The binder covers a largely helical, largely nonpolar surface of the ribosomal processing cysteine protease Prp from Sediminispirochaeta, with polar and charged side chains around its edges. The starting design is a helical minibinder of 68 residues.

Target sequence: MVTVVVSLDEAGIVREMTAEGHALGFAKGENPVCAAVTVLVRTYLRWIEIGGIESVEGEAPKSGVLYASVGKPCRERESLFQGASQFLLTGLSDLHETFPRQCSLRVKRFKE

Starting binder sequence: REFLDDALRSPENRRIAVDVVVKMYRRHPGQHELVRAYLEFLSSFGASEEIREVLRESGLPEFLRFLQ

Here is the predicted structure of the unmutated complex.
């Protein structure tokens, strides 16, 4: 099971993400859930950075764990990041629907 | 980093990742720039052939222009 946790702030912007675990029934390096999560999360982080928002600390304290956080955008860029956040959540939700036994998605409120 | 790099080394996993991006586009067709960013990221991992195959199968040739 790959567990993805996404934290949304009051504006609906994804501010924090974790992904951990392995999908059952796949060999190492052939995990399609891991590949899809990687694309979704890394592309969001790269899109945010191109948009001029504070950098993200991607850190894996152990194998199979990804952590990232995103700074608060300025007012002029808020709608851009809201759109990117909804796109990311849609992709993660669709991934869960496609691989329900292999992908868990949880959405929490970002505090701070 | 093995979580990220290992998963994207497989051509089959790359194709599945492209399918996810195409599905997201179909739900959000106005998000053309975000789809482009996802496909460029996948292309940076050597997925250009998988991207071309899925885009042709999905009837989305307009995204082929930014592949190298």
């Amino acid at each position: 099971m790959v567990t993805v946790v996404v934290s949304l702030d009051e504006a609906g912007i994804v501010r924090e993400m974790t992904a951990e675990g392995h999908a059952l029934g796949f060999a190492k390096g052939e995990n399609p859930v891991c590949a899809a999560v990687t694309v979704l999360v890394r592309t969001y982080l790269r899109w945010i950075e191109i948009g001029g928002i504070e950098s993200v600390e991607g850190e894996a304290p152990k194998s199979g764990v990804l952590y990232a956080s995103v700074g608060k955008p300025c007012r002029e860029r808020e709608s851009l990041f809201q759109g990117a956040s909804q796109f990311l959540l849609t992709g993660l939700s669709d991934l869960h629907e496609t691989f329900p036994r292999q992908c868990s998605l949880r959405v929490k409120r970002f505090k701070e | 980093r093995e979580f990220l790099d290992d998963a994207l080394r497989s051509p089959e996993n790359r194709r599945i990742a492209v399918d996810v991006v195409v599905k997201m586009y179909r739900r959000h067709p106005g998000q053309h720039e975000l789809v482009r960013a996802y496909l460029e990221f996948l292309s940076s991992f050597g997925a250009s052939e998988e991207i071309r195959e899925v885009l042709r199968e999905s009837g989305l040739p307009e995204f082929l222009r930014f592949l190298q």

At the outset, the binder's first helix lies against target Cys34, Ala35, Thr38 and Val39. Its second helix runs from target Pro32 toward Thr90 and Asp94, and its third covers target Val39, Trp47 and Phe87. Every structure here is computed, and every effect comes from a prediction model's score for the interface, not from measurement. Each variant carries replacements in the binder and is compared with the baseline, the best design up to that point.

Asp5→Glu with Glu40→Asp leaves the score essentially unchanged. Neither position, in the first and third helices respectively, has a steady target contact beforehand, and both replacements keep the negative charge. The model cannot place the variant reliably, so the starting design remains the baseline.

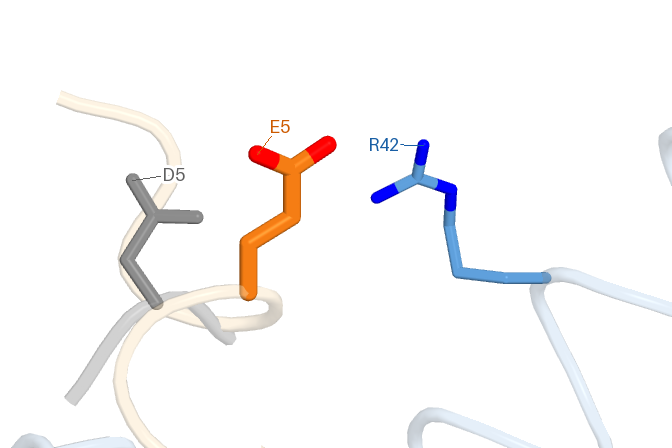
Asp5→Glu near target Arg42, with the old side chain gray, the new one orange and target residues blue, as in all close-ups. The close-ups each come from a single predicted structure, whose polar contacts are dashed; the discussion ignores those that don't recur across predictions.

Tyr38→Gln with Phe41→Tyr is predicted to bind worse. In the baseline's third helix, Tyr38 touches target Val39, Leu40, Thr43 and Phe87 and hydrogen-bonds to the Leu40 backbone, while Phe41 meets target Val39, Arg42 and Arg46. The variant's placement is uncertain. Losing a broad aromatic surface at position 38 is a plausible cause, but the replacements are not tested separately.

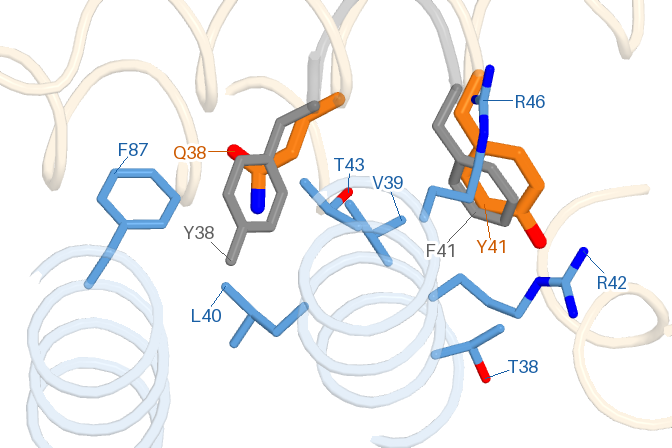
Tyr38→Gln and Phe41→Tyr beside target Val39, Leu40, Arg42, Thr43 and Phe87.

Gln31→Met, on its own, is inferior by the score. Gln31 sits in the loop between the second and third helices and rests against target Phe87. Methionine might seem a natural partner for that ring, yet no dependable arrangement of the complex emerges. The loop may need a polar side chain here, though the contacts cannot confirm it.

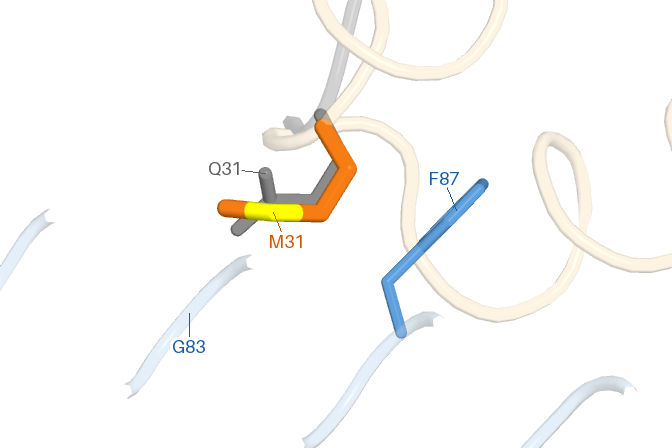
Gln31→Met laid onto the earlier design's pose, near target Gly83 and Phe87.

Met24→Ala with Leu42→Met is predicted to bind far better. Met24, in the second helix, reaches target Leu40, Phe87 and Gly91, whereas Ala24 meets Phe87 and Thr90. Position 42 touches target Val39 either way. Three other residues of the second helix gain contacts: Ala17 with target Val39, Val20 with Gly91 and Val21 with Phe87. The smaller side chain may let this helix settle closer, although the gain belongs to the pair. Both replacements enter the baseline.

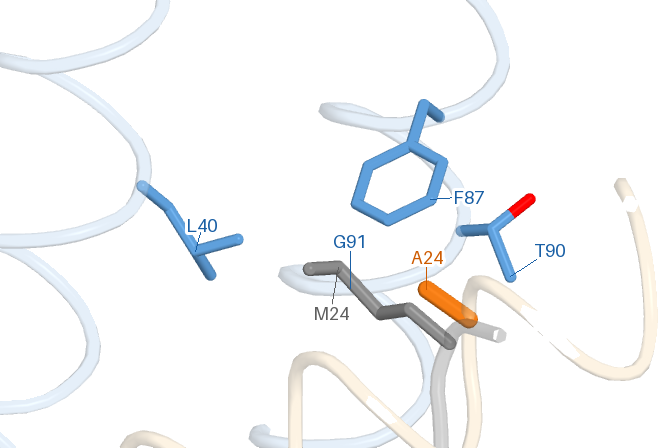
Met24→Ala among target Leu40, Phe87, Thr90 and Gly91.

Leu4→His makes no appreciable difference to the score. Leu4, in the binder's N-terminal loop, touches target Thr38. Histidine instead hydrogen-bonds to the backbone of target Gly21 and lies against Ala23, Cys34 and Gly64. Meanwhile binder Leu8, Asn13 and Val21 lose contact with target Val39, Ala35 and Phe87 respectively, which may cancel the benefit. The baseline stays.

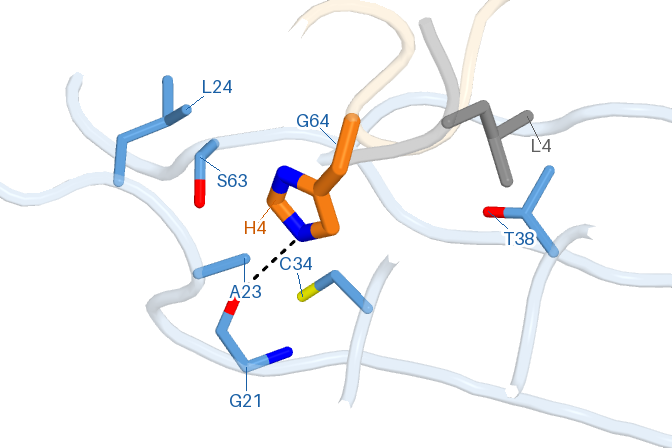
Leu4→His near target Gly21, Ala23, Cys34, Thr38 and Gly64.

Lys23→Arg with Gln31→Met is far inferior by the score. In the baseline, Lys23 of the second helix lies against target Asp94, and Gln31 against target Gly83 and Phe87. The variant cannot be positioned with confidence. This echoes Met31 alone and leaves the arginine's share unknown.

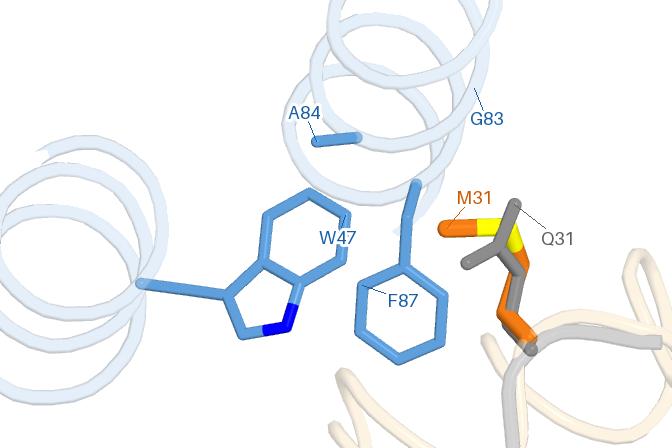
Gln31→Met near target Trp47, Gly83, Ala84 and Phe87.

With Glu40→Asp and Ser48→Arg, the binder is predicted to bind far worse. Neither position holds a steady target contact before or after, and the only loss is between binder Leu8 and target Val39. The contacts do not account for so large a drop.

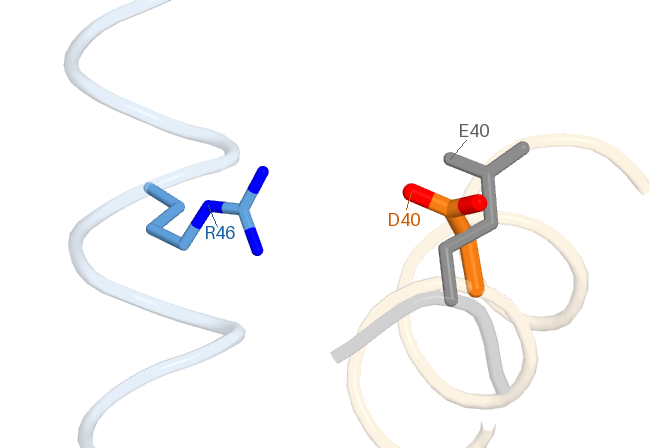
Glu40→Asp near target Arg46.

Combining Asp5→Glu with Gln31→Met gives a variant far inferior by the score. Asp5 has no persistent partner in this baseline, while Gln31 touches target Gly83 and Phe87. Once again a design with Met31 has no reliable placement, which makes the methionine the likelier cause.

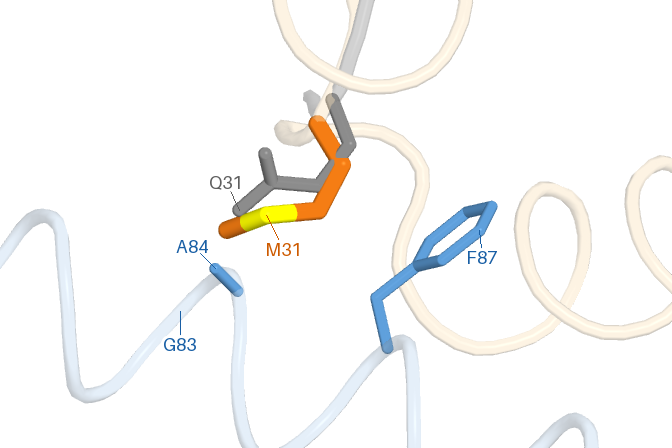
Gln31→Met beside target Gly83, Ala84 and Phe87.

Leu8→Val with Phe45→Tyr is predicted to bind far worse. Leu8 extends from the first helix to target Ala35, Thr38 and Val39, but the shorter valine only grazes Ala35 and Val39. Position 45 has no steady target contact with either ring. Lost reach at position 8 is the visible explanation, though an effect of Tyr45 on the binder's fold cannot be excluded.

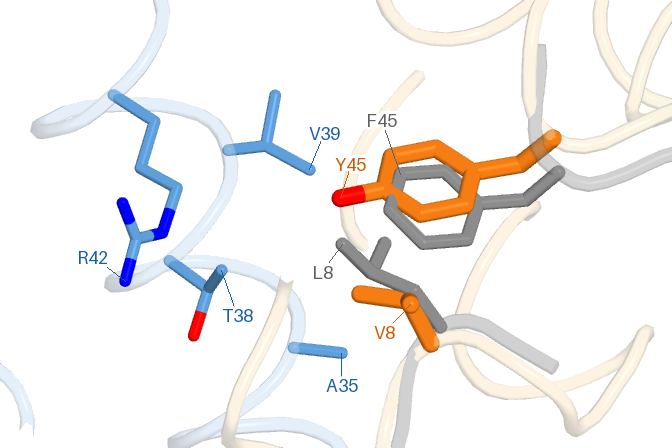
Leu8→Val and Phe45→Tyr, with target Ala35, Thr38, Val39 and Arg42.

Leu4→His, Ile16→Ala and Arg27→Lys together are superior by the score. His4 gives up the leucine's contact with target Thr38, hydrogen-bonds to the Gly21 backbone and touches His22 and Cys34. In the second helix, Ala16 keeps target Pro32 but loses Phe99, and Lys27 keeps target Thr90 while adding a salt bridge to Asp94 that Arg27 lacks in this baseline. Binder Asn13 moves from target Pro32 and Ala35 to Asn31, hydrogen-bonding to its backbone, and binder Val20 gains target Ala36. Since His4 alone is neutral, the gain presumably needs at least one of its companions. All three are carried forward.

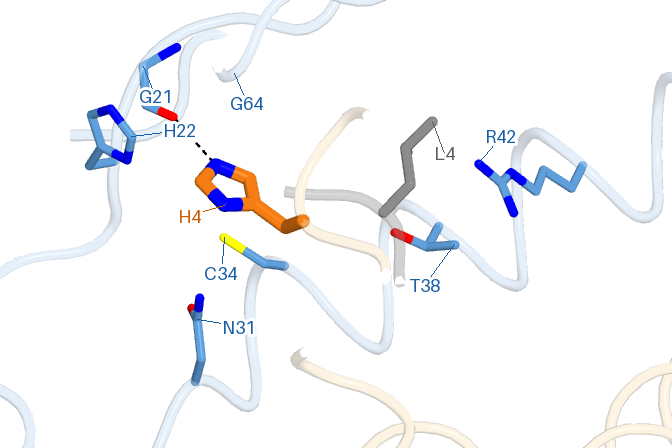
Leu4→His near target Gly21, His22, Cys34 and Thr38.

The pair Phe3→Leu and Ala37→Arg is predicted to bind worse. By now Phe3, in the N-terminal loop, nestles among target Ala19, Val37, Gly64, Val65 and Leu66, and leucine retains only Gly64. Position 37, in the third helix, touches target Trp47 as either alanine or arginine. The contacts suggest that leucine underfills a nonpolar pocket, though the arginine may also contribute.

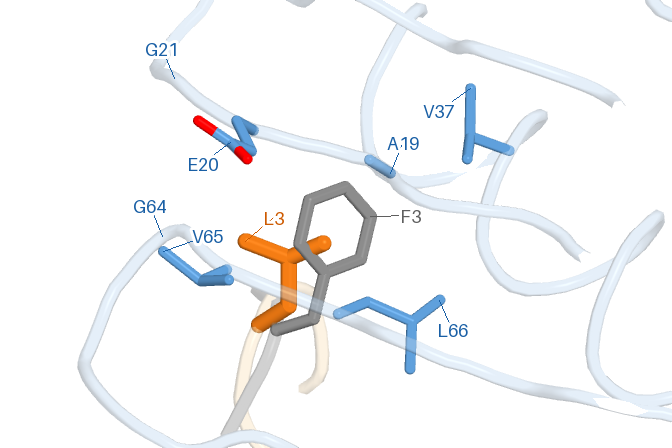
Phe3→Leu among target Ala19, Val37, Gly64, Val65 and Leu66.

The single replacement Arg1→Ser is superior by the score. The terminal arginine only brushes target Ser63, and serine makes similarly faint contact with Ser63 and Ala60. The gain belongs to this replacement, but such light contacts do not explain it. Ser1 joins the baseline.

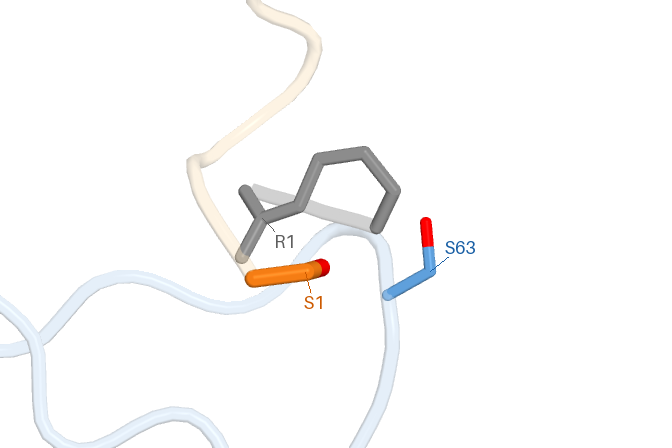
Arg1→Ser near target Ser63, with the old binder laid onto the new pose.

Glu12→Lys with Glu33→Ala is predicted to bind better. Position 12, in the second helix, has no steady target contact with either charge. Position 33, in the third, touches target Trp47 before and after, and a methyl group may suit that ring better than a carboxylate. Binder Val21 regains target Phe87, while binder Phe3 loses target Cys34. Both replacements make the binder more positive, and neither can be credited alone. Both are kept.

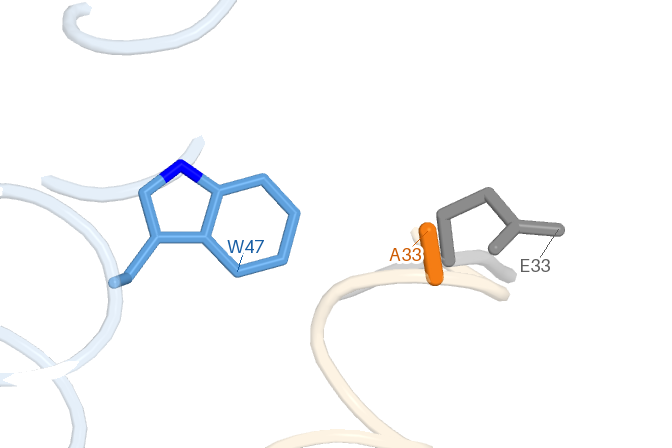
Glu33→Ala beside target Trp47.

Asp5→Glu with Lys23→Arg is inferior by the score. In this baseline Asp5 forms a salt bridge with target Arg42, which the longer glutamate does not keep. Arg23 only skims target Asp94 and Thr98, where lysine rests firmly against Asp94. Binder Tyr25 also loses target Phe87, and binder Phe41 loses target Val39. A new salt bridge from binder Lys12 to target Glu30 and a contact from binder Ala17 to target Ala36 apparently do not compensate.

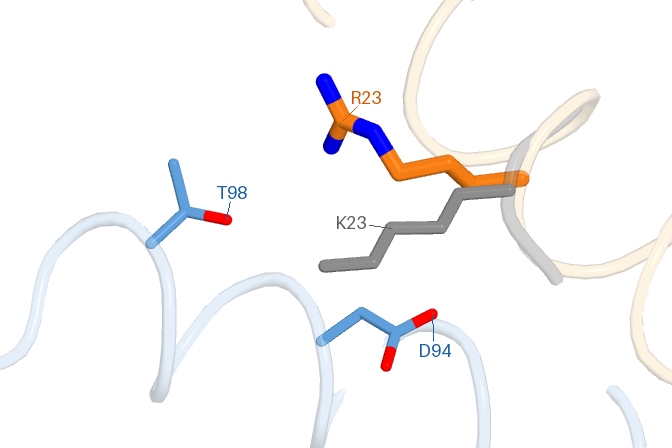
Lys23→Arg near target Asp94 and Thr98.

For Lys23→Arg with Tyr25→Leu, the prediction is far worse binding. Arg23 maintains contact with target Asp94, but Leu25, in the second helix, scarcely reaches target Phe87, which the tyrosine lies against. Binder Gln31 loses that ring too. The drop comes despite new contacts with target Glu30, Ala36 and Thr43, so thinner coverage of Phe87 is a reasonable suspect.

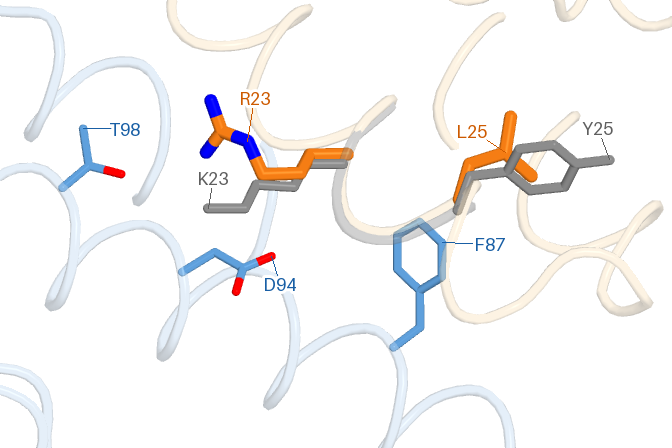
Lys23→Arg and Tyr25→Leu, with target Phe87, Asp94 and Thr98.

Lys23→Arg with Glu40→Asp is inferior by the score. Here Arg23 adds a salt bridge to target Asp94, and position 40 still has no steady partner. Contacts appear with target Glu20, Glu30 and Asn31, but binder Val21 and Tyr25 both leave target Phe87, and binder His4 leaves target Gly64. An extra salt bridge thus does not guarantee a gain. Every variant with Arg23 falls behind, although it is never tested alone.

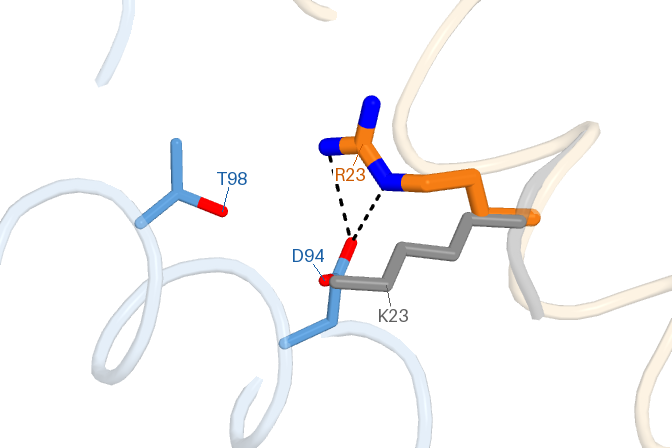
Lys23→Arg beside target Asp94 and Thr98.

Ala33→His with Met42→Phe, both in the third helix, is predicted to bind worse. His33 makes only glancing contact with target Trp47, where alanine sits snugly, and Phe42 touches target Val39 just as methionine does. Binder Ala17 gains target Ala35 and Ala36, while binder His4 loses target Gly64. Either ring might disturb the seating of the helix.

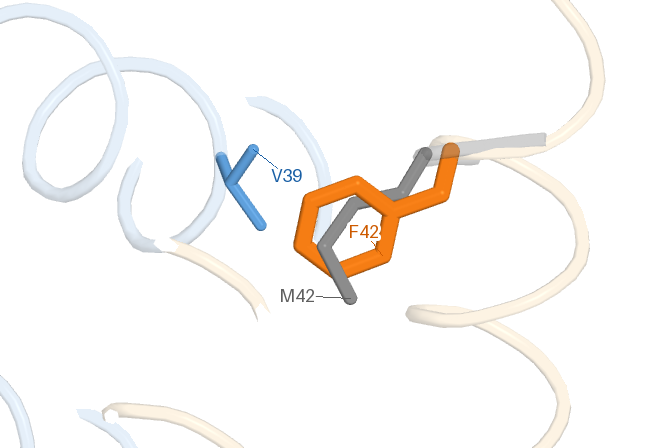
Met42→Phe beside target Val39.

Ser58→Ala is level with the baseline by the score. This position in the fourth helix has no steady target contact as either residue, consistent with its small effect. The replacement is not kept.

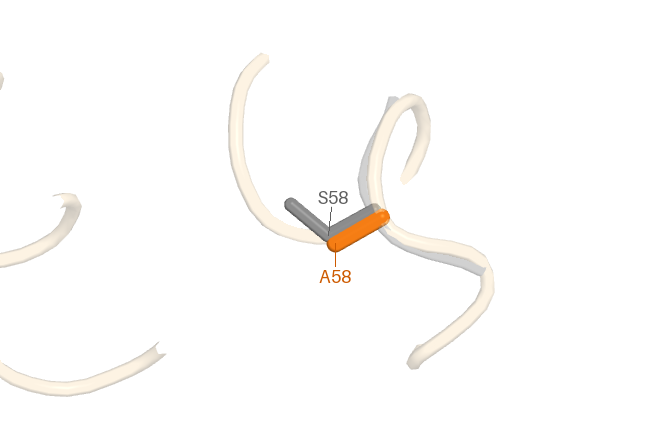
Ser58→Ala, with no target residue close enough to be drawn.

The best design overall carries Arg1→Ser, Leu4→His, Glu12→Lys, Ile16→Ala, Met24→Ala, Arg27→Lys, Glu33→Ala and Leu42→Met. It is predicted to bind far better than the starting design, and its interface is modelled with confidence.

Final binder sequence: SEFHDDALRSPKNRRAAVDVVVKAYRKHPGQHALVRAYLEFMSSFGASEEIREVLRESGLPEFLRFLQ

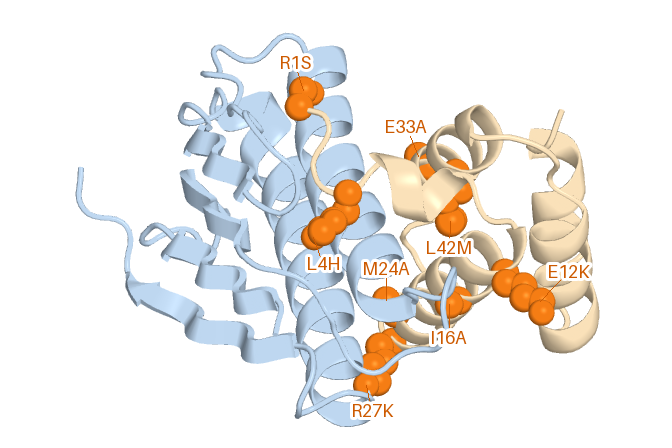
The whole final complex, with the target pale blue, the binder pale orange and the side chains that differ from the start as orange spheres.

The predictions favor a binder that covers the target's nonpolar patches with closely fitting side chains. Binder Phe3 fills the pocket at target Ala19, Val37 and Leu66, Leu8 reaches target Ala35, Thr38 and Val39, and Tyr38 spans from target Val39 to Phe87, with Phe41 and Met42 also on Val39. Target Phe87 is the hub, surrounded by binder Val21, Ala24, Tyr25, His28, Gln31, Leu34, Val35 and Tyr38. Small residues are favored at binder position 16 by target Pro32, at 24 by Phe87 and Thr90, and at 33 and 37 by Trp47. At the edges, binder Asp5 pairs with target Arg42 and Lys27 with Asp94, while His4, Asn13 and His28 hydrogen-bond to target Gly21, Asn31 and Thr90 respectively.

The predictions weigh against methionine at binder position 31 and favor serine over arginine at position 1, both shown by single replacements. The other preferences are more tentative, since they rest on combined changes: keep the large side chains at binder positions 3, 8, 25 and 38, avoid bulk at 33 and 37, and retain Asp5, Lys23 and Glu40 over their like-charged alternatives.